The target is uS9, a protein of the small ribosomal subunit. The site is a sheet of strands with neighbouring loops and helices, rich in arginine and lysine and dotted with aromatic rings.

Target sequence: MAAALTRPPPGTVQCFGRKKTAVAVSYCKPGRGLIKVNGVPIELIRPEMLRLKAFEPILLAGRSRFKDIDMRIRVRGGGKTSQIYAIRQAIAKALVAYYQKYVDEASKKEVKDIFARYDRTLLVADPRRCEPKKFGGRGARARFQKSYR

Starting design, a helical minibinder of 93 residues: DYEEELKEILKKFSDGSDVAKKIVNMLEIALDMVLDGDDDDFDFLDDDEEQAYFASQMIDEFEEDVELSEEDIKNIFKFLKVLKKFKKEKKKQ

Modelled complex:
């Protein structure tokens, strides 16, 4: 466990967040706790209500879990609110993936449980499949996995 | 010019569906990373394995609840292949 922390190349994690047509991509690497969205520190997001929404993964998991990680996020599409939801999802998924890949499974599970208890949409783009396209025919139709086979 | 070719490929997703809009937004993020010239962003598509990994993650993200057509999948890979060439050419300059 400790030996792996002294030898690996810079660890990077790439994750996607999405809400409606808004898409966010997050990149994490070891660093000093810097989080930027489209080149701008996350603390400068306006309006304040949306900034607090984007900060939810940080507030829930605690800043200490982000202090050794630099995270760069790019977001496009949708409206301002949808972009914030995509960003918050991209942050949450990235922390979970970083911990799974470069820390340990127990710590990852703890973080994932914290996010899931608060709001499942932090980790899942569509929390209950209320949208019509996702109804019961999903498993019965020619699905994406057929295209891959 | 590779940049024009990339934009032509993006036009193939112009059917107005939410899926097509998401695909374009994701591919434009990848293009923005190349155009901005950040060294960290340039490294994310340096070889064929990284290109395939990005495409696979994109497809998996949309696969949850949406069928992607075979043509859409082919155009995503085509875009990323051209983007890799564009990044490589730009880096030489």
């Amino acid at each position: 466990m400790a030996a792996a922390l002294t030898r690996p190349p810079p660890g990077t994690v790439q994750c996607f967040g999405r809400k409606k047509t808004a898409v966010a991509v997050s990149y994490c690497k070891p660093g000093r706790g810097l989080i930027k969205v489209n080149g701008v520190p996350i603390e400068l997001i306006r309006p304040e209500m949306l900034r607090l929404k984007a900060f939810e993964p940080i507030l829930l998991a605690g800043r200490s879990r982000f202090k050794d990680i630099d995270m760069r996020i790019r977001v496009r599409g949708g409206g301002k609110t949808s972009q914030i939801y995509a960003i918050r999802q991209a942050i949450a998924k990235a922390l979970v993936a970083y911990y799974q890949k470069y820390v340990d499974e127990a710590s990852k599970k703890e973080v994932k449980d914290i996010f899931a208890r608060y709001d499942r949409t932090l980790l899942v783009a569509d929390p209950r499949r209320c949208e019509p396209k996702k109804f019961g025919g999903r498993g019965a139709r020619a699905r994406f996995q057929k295209s891959y086979r | 010019d590779y940049e024009e070719e990339l934009k032509e490929i993006l036009k193939k997703f112009s059917d107005g569906s939410d899926v097509a809009k998401k695909i374009v937004n994701m591919l434009e993020i990848a293009l923005d990373m190349v155009l901005d010239g950040d060294d960290d962003d340039f490294d994310f598509l340096d070889d064929d394995e990284e290109q395939a990994y990005f495409a696979s993650q994109m497809i998996d993200e949309f696969e949850e609840d949406v069928e992607l057509s075979e043509e859409d999948i082919k155009n995503i890979f085509k875009f990323l292949k051209v983007l890799k060439k564009f990044k490589k050419e730009k880096k030489k300059q």

The structures and binding effects here may be plausible, but all are computed rather than measured. Edits are always to the binder, and each design is compared with the baseline, the best design so far.

## Design 1

What is the expected outcome of L68A/I73Q? Loop residue L68 has no steady target contact, while I73, in helix 5, rests on target F144.

Prediction: Probably diminished binding. No reliable pose emerges, so new contacts are unknown. Polar glutamine may suit the ring less well than isoleucine.

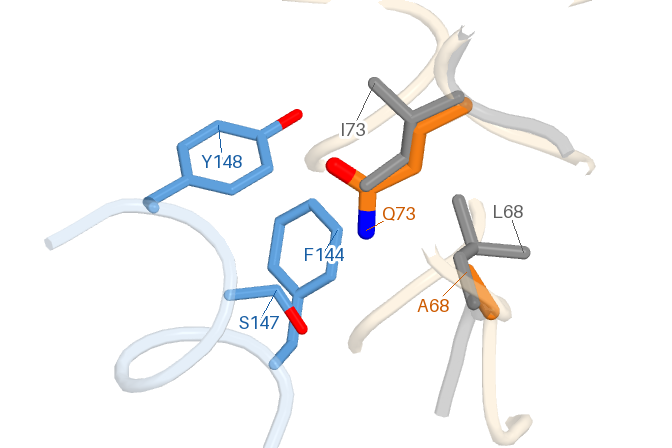
L68A/I73Q overlaid on the baseline pose near target F144, S147 and Y148, with old side chains gray, new ones orange and target residues blue. These views use one predicted model apiece and draw its polar contacts as dashes; the text follows the consensus of the predictions, so the two can differ.

## Design 2

Would F54M/I73K give a better binder? F54, in helix 4, lies against target Q14 and F16, and I73 against target F144.

Prediction: No, a worse binder, with an uncertain pose. Losing a ring and adding positive charge near a basic target could both hurt.

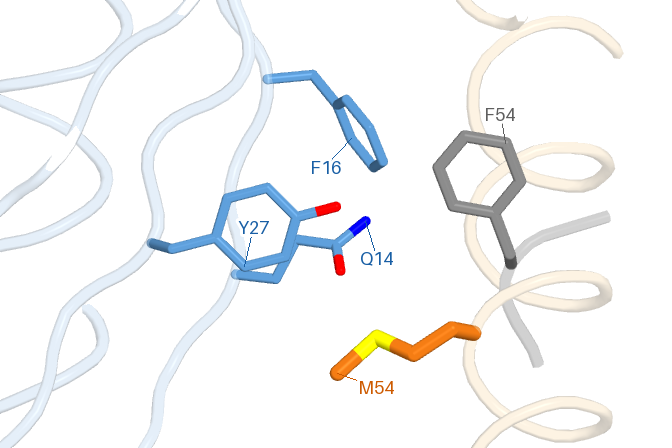
F54M beside target Q14, F16 and Y27.

## Design 3

Would F44D/E61V/D65A strengthen the grip? F44 touches target Y27, and D65 sits near the like-charged target D126. E61 lies against target F16 and R18, makes a backbone hydrogen bond to R18 and salt-bridges R18 and K93.

Prediction: No, the grip weakens, and the binder cannot be placed reliably. Giving up E61's salt bridges and F44's ring plausibly outweighs any relief from repulsion.

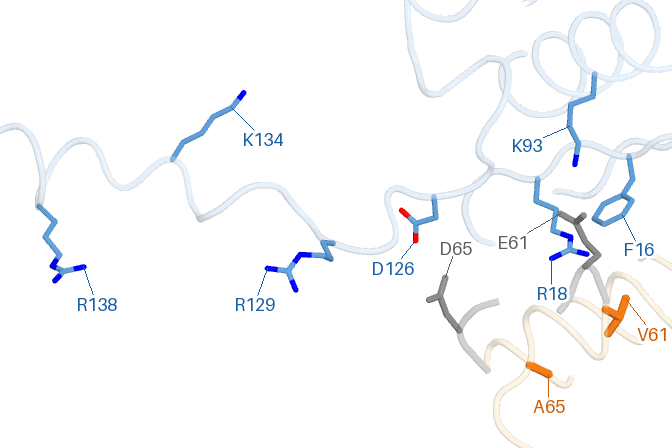
E61V/D65A near target F16, R18, K93 and D126.

## Design 4

Is E28P/D65S/E67M bad news for binding? E28, in helix 2, salt-bridges target R76. D65 neighbours target D126, and E67 touches target R143.

Prediction: Yes, binding suffers, and the pose is unresolved. Three acids disappear, and proline may also distort the helix.

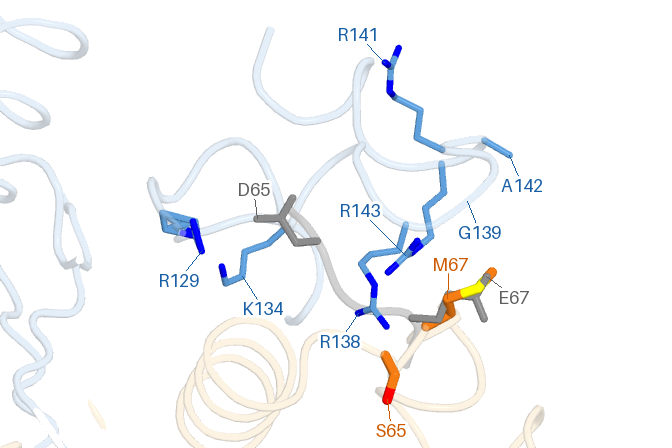
D65S/E67M near target R129, K134, R138 and R143.

## Design 5

Should we expect K21M/F54L to boost binding? K21 leans on target T21, and F54 on target Q14 and F16.

Prediction: No, expect a decline. There is no dependable pose to inspect, but leucine may be a poor substitute for a flat ring beside target F16.

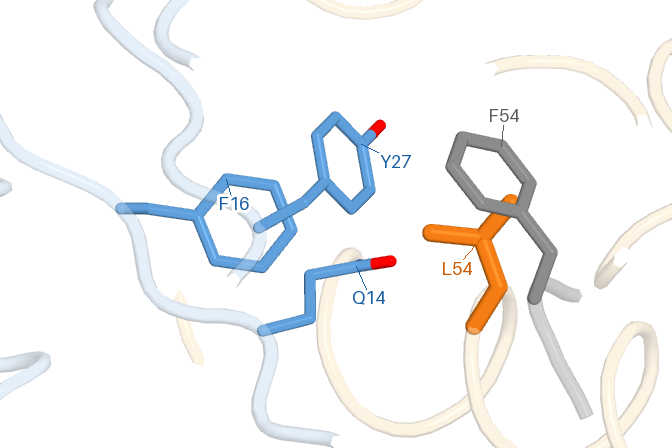
F54L beside target Q14, F16 and Y27.

## Design 6

What should F54M/E64S do to binding? F54 contacts target Q14 and F16, while E64 salt-bridges target R18.

Prediction: Probably diminish it, with the pose again in doubt. Every replacement of F54 so far fares worse, suggesting the ring matters, though each comes with a second edit.

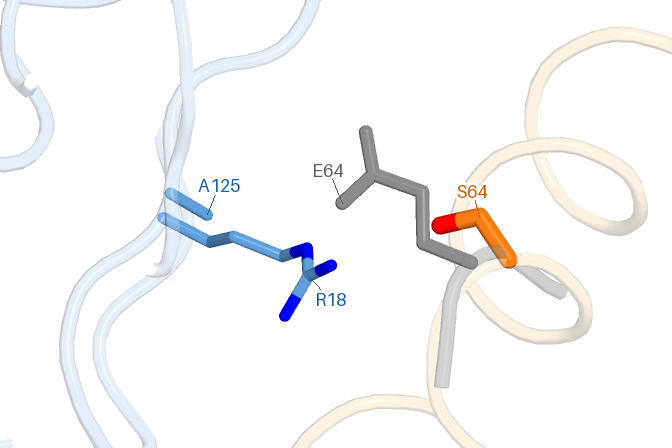
E64S overlaid on the baseline pose near target R18 and A125.

## Design 7

Would E28Y/M58R improve on the baseline? E28 pairs with target R76, and M58, in helix 4, covers target F16.

Prediction: No, it is a worse binder, with no trustworthy pose. Removing an acid and adding an arginine probably suits this positive surface poorly.

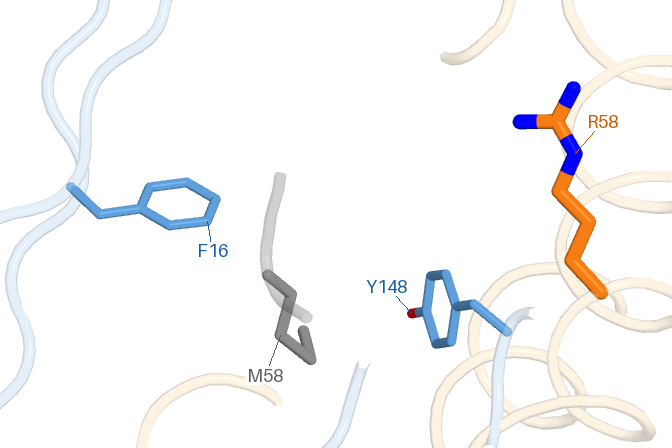
M58R overlaid on the baseline pose near target F16 and Y148.

## Design 8

Would M26F/D41E tighten the hold? M26, in helix 2, touches target F16 and V23. D41, in helix 3, has no lasting contact.

Prediction: Yes, binding strengthens, and this becomes the baseline. The pose shifts: F26 only grazes target V23, while E41 makes a backbone hydrogen bond to target Y27. Binder S56 reaches target A140, and binder F62 reaches target V23. The gain may come from this reseating more than from either side chain.

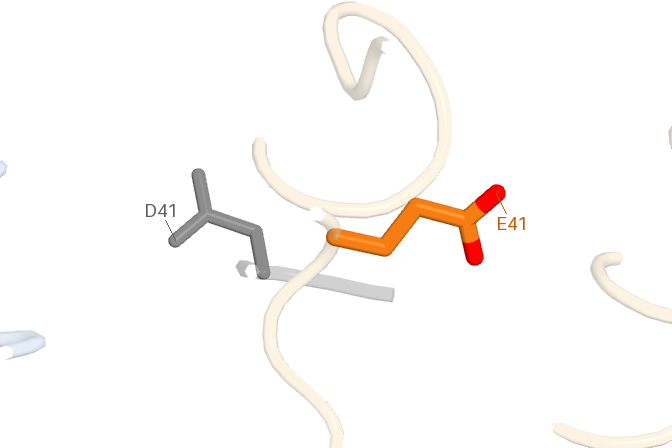
D41E with the old binder overlaid on the new pose, and no target residue near enough to draw.

## Design 9

Does K22Q/N25G spell trouble? In helix 2, K22 touches target T21 and sits near the like-charged R18. N25 hydrogen-bonds to the backbone of target T21 and touches V23 and R76.

Prediction: No, binding rises, and both edits carry forward. Q22 hydrogen-bonds to target R18 and the K20 backbone, while G25 makes little contact. The pose moves, settling binder F26 onto target F16 and V23 and binder F42 onto target R72, though contacts with target A140 are lost. Trading repulsion for hydrogen bonds likely helps, and glycine may let the helix sit closer.

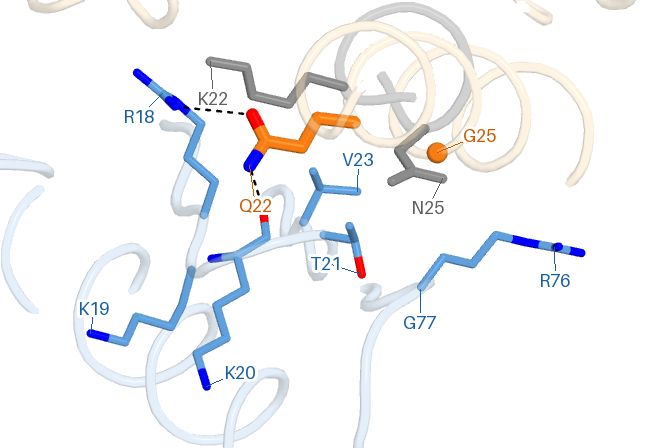
K22Q/N25G near target R18, K20, T21, V23 and R76.

## Design 10

Is a boost likely from D18E/Q22M/Q57M? D18 touches target T21. Q22 hydrogen-bonds to target R18 and K20, while Q57 hydrogen-bonds to target Q14 and lies on F16.

Prediction: No, expect a decline. In a shifted pose, E18 still touches target T21, and both methionines pack against the target but lose the hydrogen bonds. Those polar links probably matter.

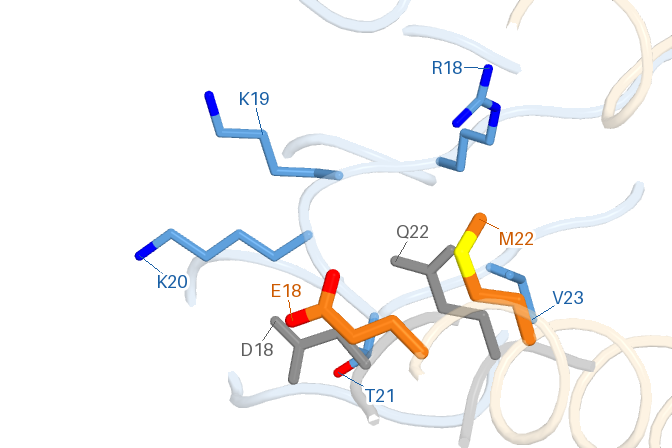
D18E/Q22M near target R18, K20, T21 and V23.

## Design 11

What is the likely effect of E28W/E41D/F42V? E28 salt-bridges target R76, E41 brushes target R72, and F42 rests on target Y27 and R72.

Prediction: Probably diminished binding. W28 touches target R76 without the charge pairing, V42 loses contact, and binder Q57 loses its hydrogen bonds as the pose shifts. New salt bridges, from D41 to target R72 and R74 and from binder D40 to target K29, apparently cannot compensate.

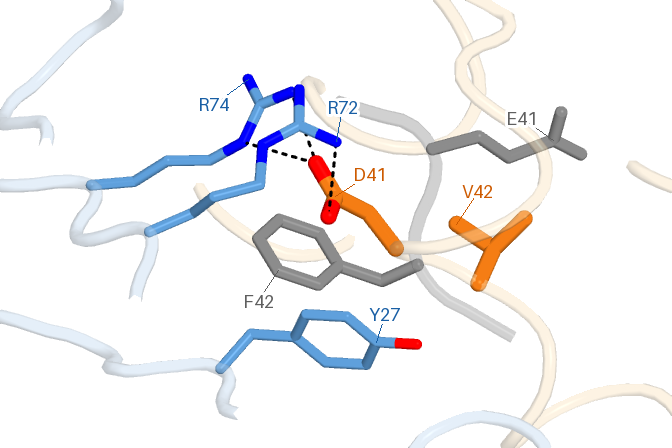
E41D/F42V beside target Y27, R72 and R74.

## Design 12

Would F42M/E50K make a better binder? F42 lies on target Y27 and R72, and E50, in helix 4, skims target P9 and P10.

Prediction: No, a far worse one. K50 hydrogen-bonds to target T12, but M42 makes no steady contact. The pose shifts, and although binder D38 and D40 gain salt bridges, binder K21, D36 and F44 lose their hold on target T21, R74 and Y27, respectively. The missing ring and the charge reversal may both contribute.

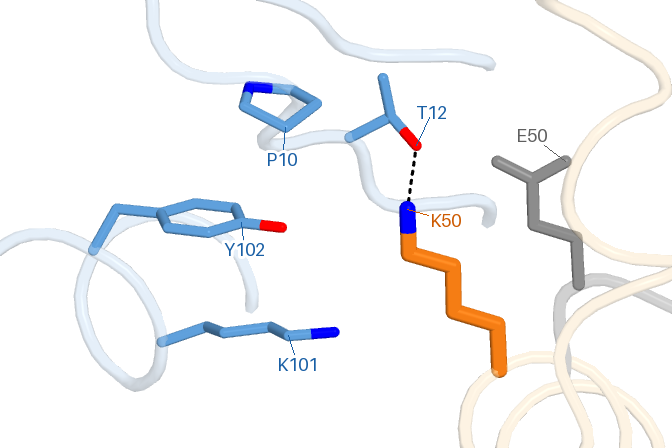
E50K near target P10, T12, K101 and Y102, with the old binder overlaid on the new pose.

## Design 13

Would D18K/D36E/F42Y strengthen the grip? D18 touches target T21, D36 salt-bridges target R74, and F42 meets target Y27 and R72.

Prediction: Yes, binding strengthens, giving a new baseline. K18 now touches target K20, E36 keeps the salt bridge, and Y42 adds target T12 to the ring's contacts. Keeping a ring at 42 may help, since valine and methionine both lose contact, but the credit cannot be divided.

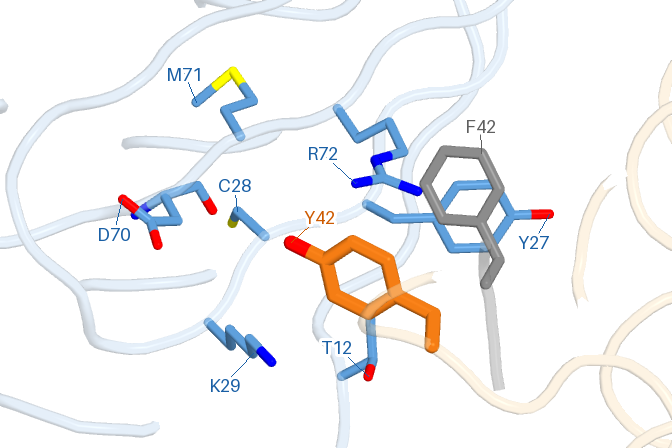
F42Y near target T12, Y27 and R72.

## Design 14

Is V66G/K78E bad news? Neither V66, in a loop, nor K78, in helix 5, steadily touches the target.

Prediction: No, it is neutral news, and the baseline stays. The replacements make no steady contact either, which likely explains the tie.

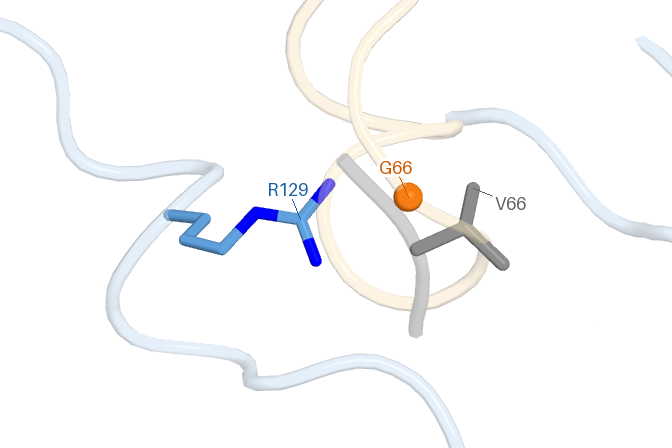
V66G near target R129.

## Design 15

Should S14N/E64Q/V66E boost binding? Loop residues S14 and V66 have no stable contacts, while E64 now touches target K133.

Prediction: No, expect little change, so the baseline stands. N14 stays clear, Q64 and E66 only skim basic target residues, and binder M33 loses touch with target R74. Such glancing contacts seem to count for little.

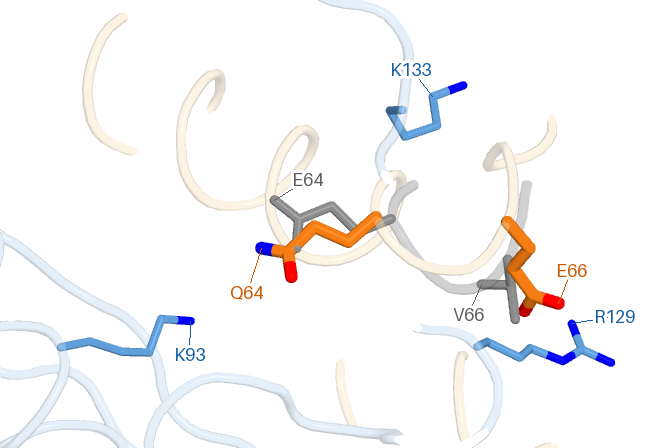
E64Q/V66E near target K93, R129 and K133.

## Design 16

What is the expected outcome of A52L/F62L? In helix 4, A52 grazes target F144 and F62 rests on target R18.

Prediction: Probably unchanged binding, and neither edit is kept. L52 only brushes target R141 and F144, L62 hardly reaches target R18, and binder D40 loses a salt bridge to target R72. The ring at 62 appears dispensable.

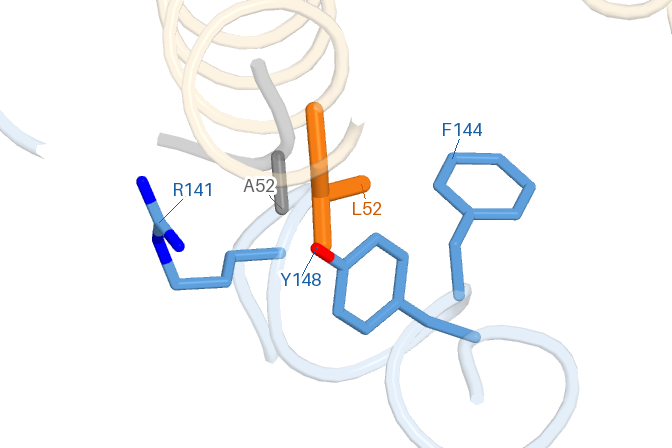
A52L near target R141, F144 and Y148.

## Design 17

Would F44M/F62L give a better binder? F44, in a loop, touches target Y27, and F62 touches target R18.

Prediction: Yes, a better binder, and the new baseline. M44 keeps the contact, while L62 makes little. Salt bridges form from binder D40 to target K29 and from binder E41 to target R74, though binder Y42 leaves target Y27 and binder F54 leaves target Q14. Since F62L brings no gain alongside A52L, flexible M44 may be what lets the acids settle.

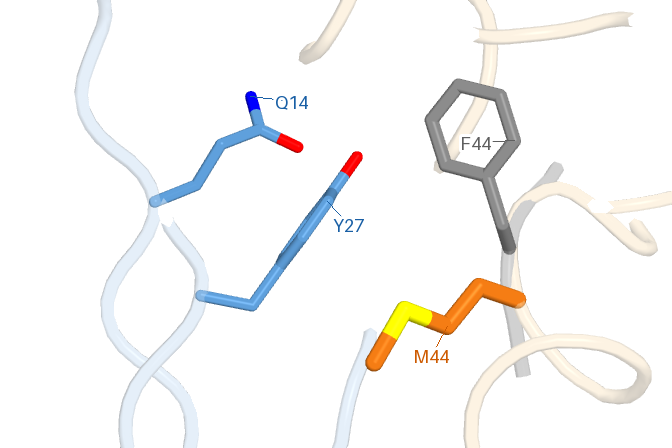
F44M beside target Q14 and Y27.

## Design 18

Would D38Q/F77I firm up the grip? Loop residue D38 salt-bridges target R72, and F77, in helix 5, lies on target F144.

Prediction: No, it weakens the grip. I77 spreads across target F144, S147 and Y148, but Q38 loses contact. Binder D40 and E41 also lose their salt bridges to target K29 and R74. The disrupted acidic cluster probably outweighs the extra packing.

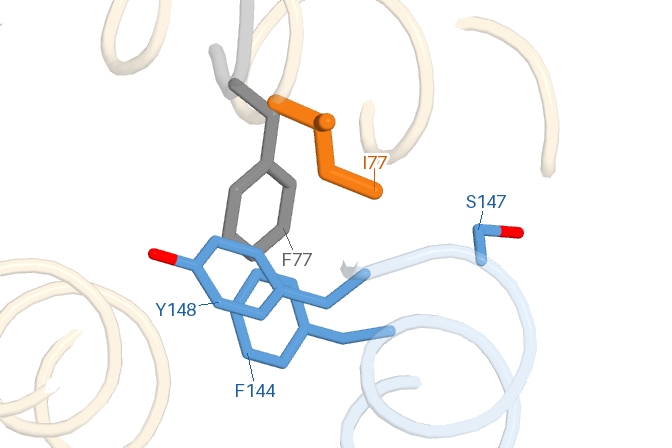
F77I beside target F144, S147 and Y148.

## What this target wants

The best overall is design 17, predicted to bind far better than the start, with a confidently modelled interface. It carries D18K/K22Q/N25G/M26F/D36E/D41E/F42Y/F44M/F62L.

Final sequence: DYEEELKEILKKFSDGSKVAKQIVGFLEIALDMVLEGDDDEYDMLDDDEEQAYFASQMIDELEEDVELSEEDIKNIFKFLKVLKKFKKEKKKQ

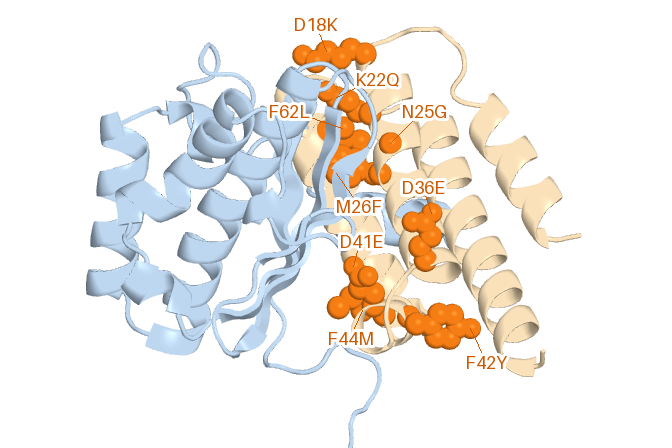
The final complex, with the target pale blue, the binder pale orange and side chains changed from the start as orange spheres.

The predictions favor a hydrophobic centre on the target's sheet. Binder F26, F54 and M58 cover target F16, I29 lies across target V23, V25 and R74, and M33 and M44 meet target Y27. Off to one side, binder F77 rests on target F144.

Around that centre, they favor acids facing the target's basic residues: E28 and D32 for target R76, E36 and E41 for target R74, D38 and D40 for target R72, and E61 for target R18 and K93. Glutamines at binder positions 22 and 57 supply hydrogen bonds that methionine cannot.

Edits always come in groups, so single-position lessons are inferences. Still, the predictions argue against removing paired acids, replacing the rings at binder positions 42 and 54 with nonaromatic side chains, or keeping a lysine at 22 beside target R18. Edits that barely reach the target are expected to do little.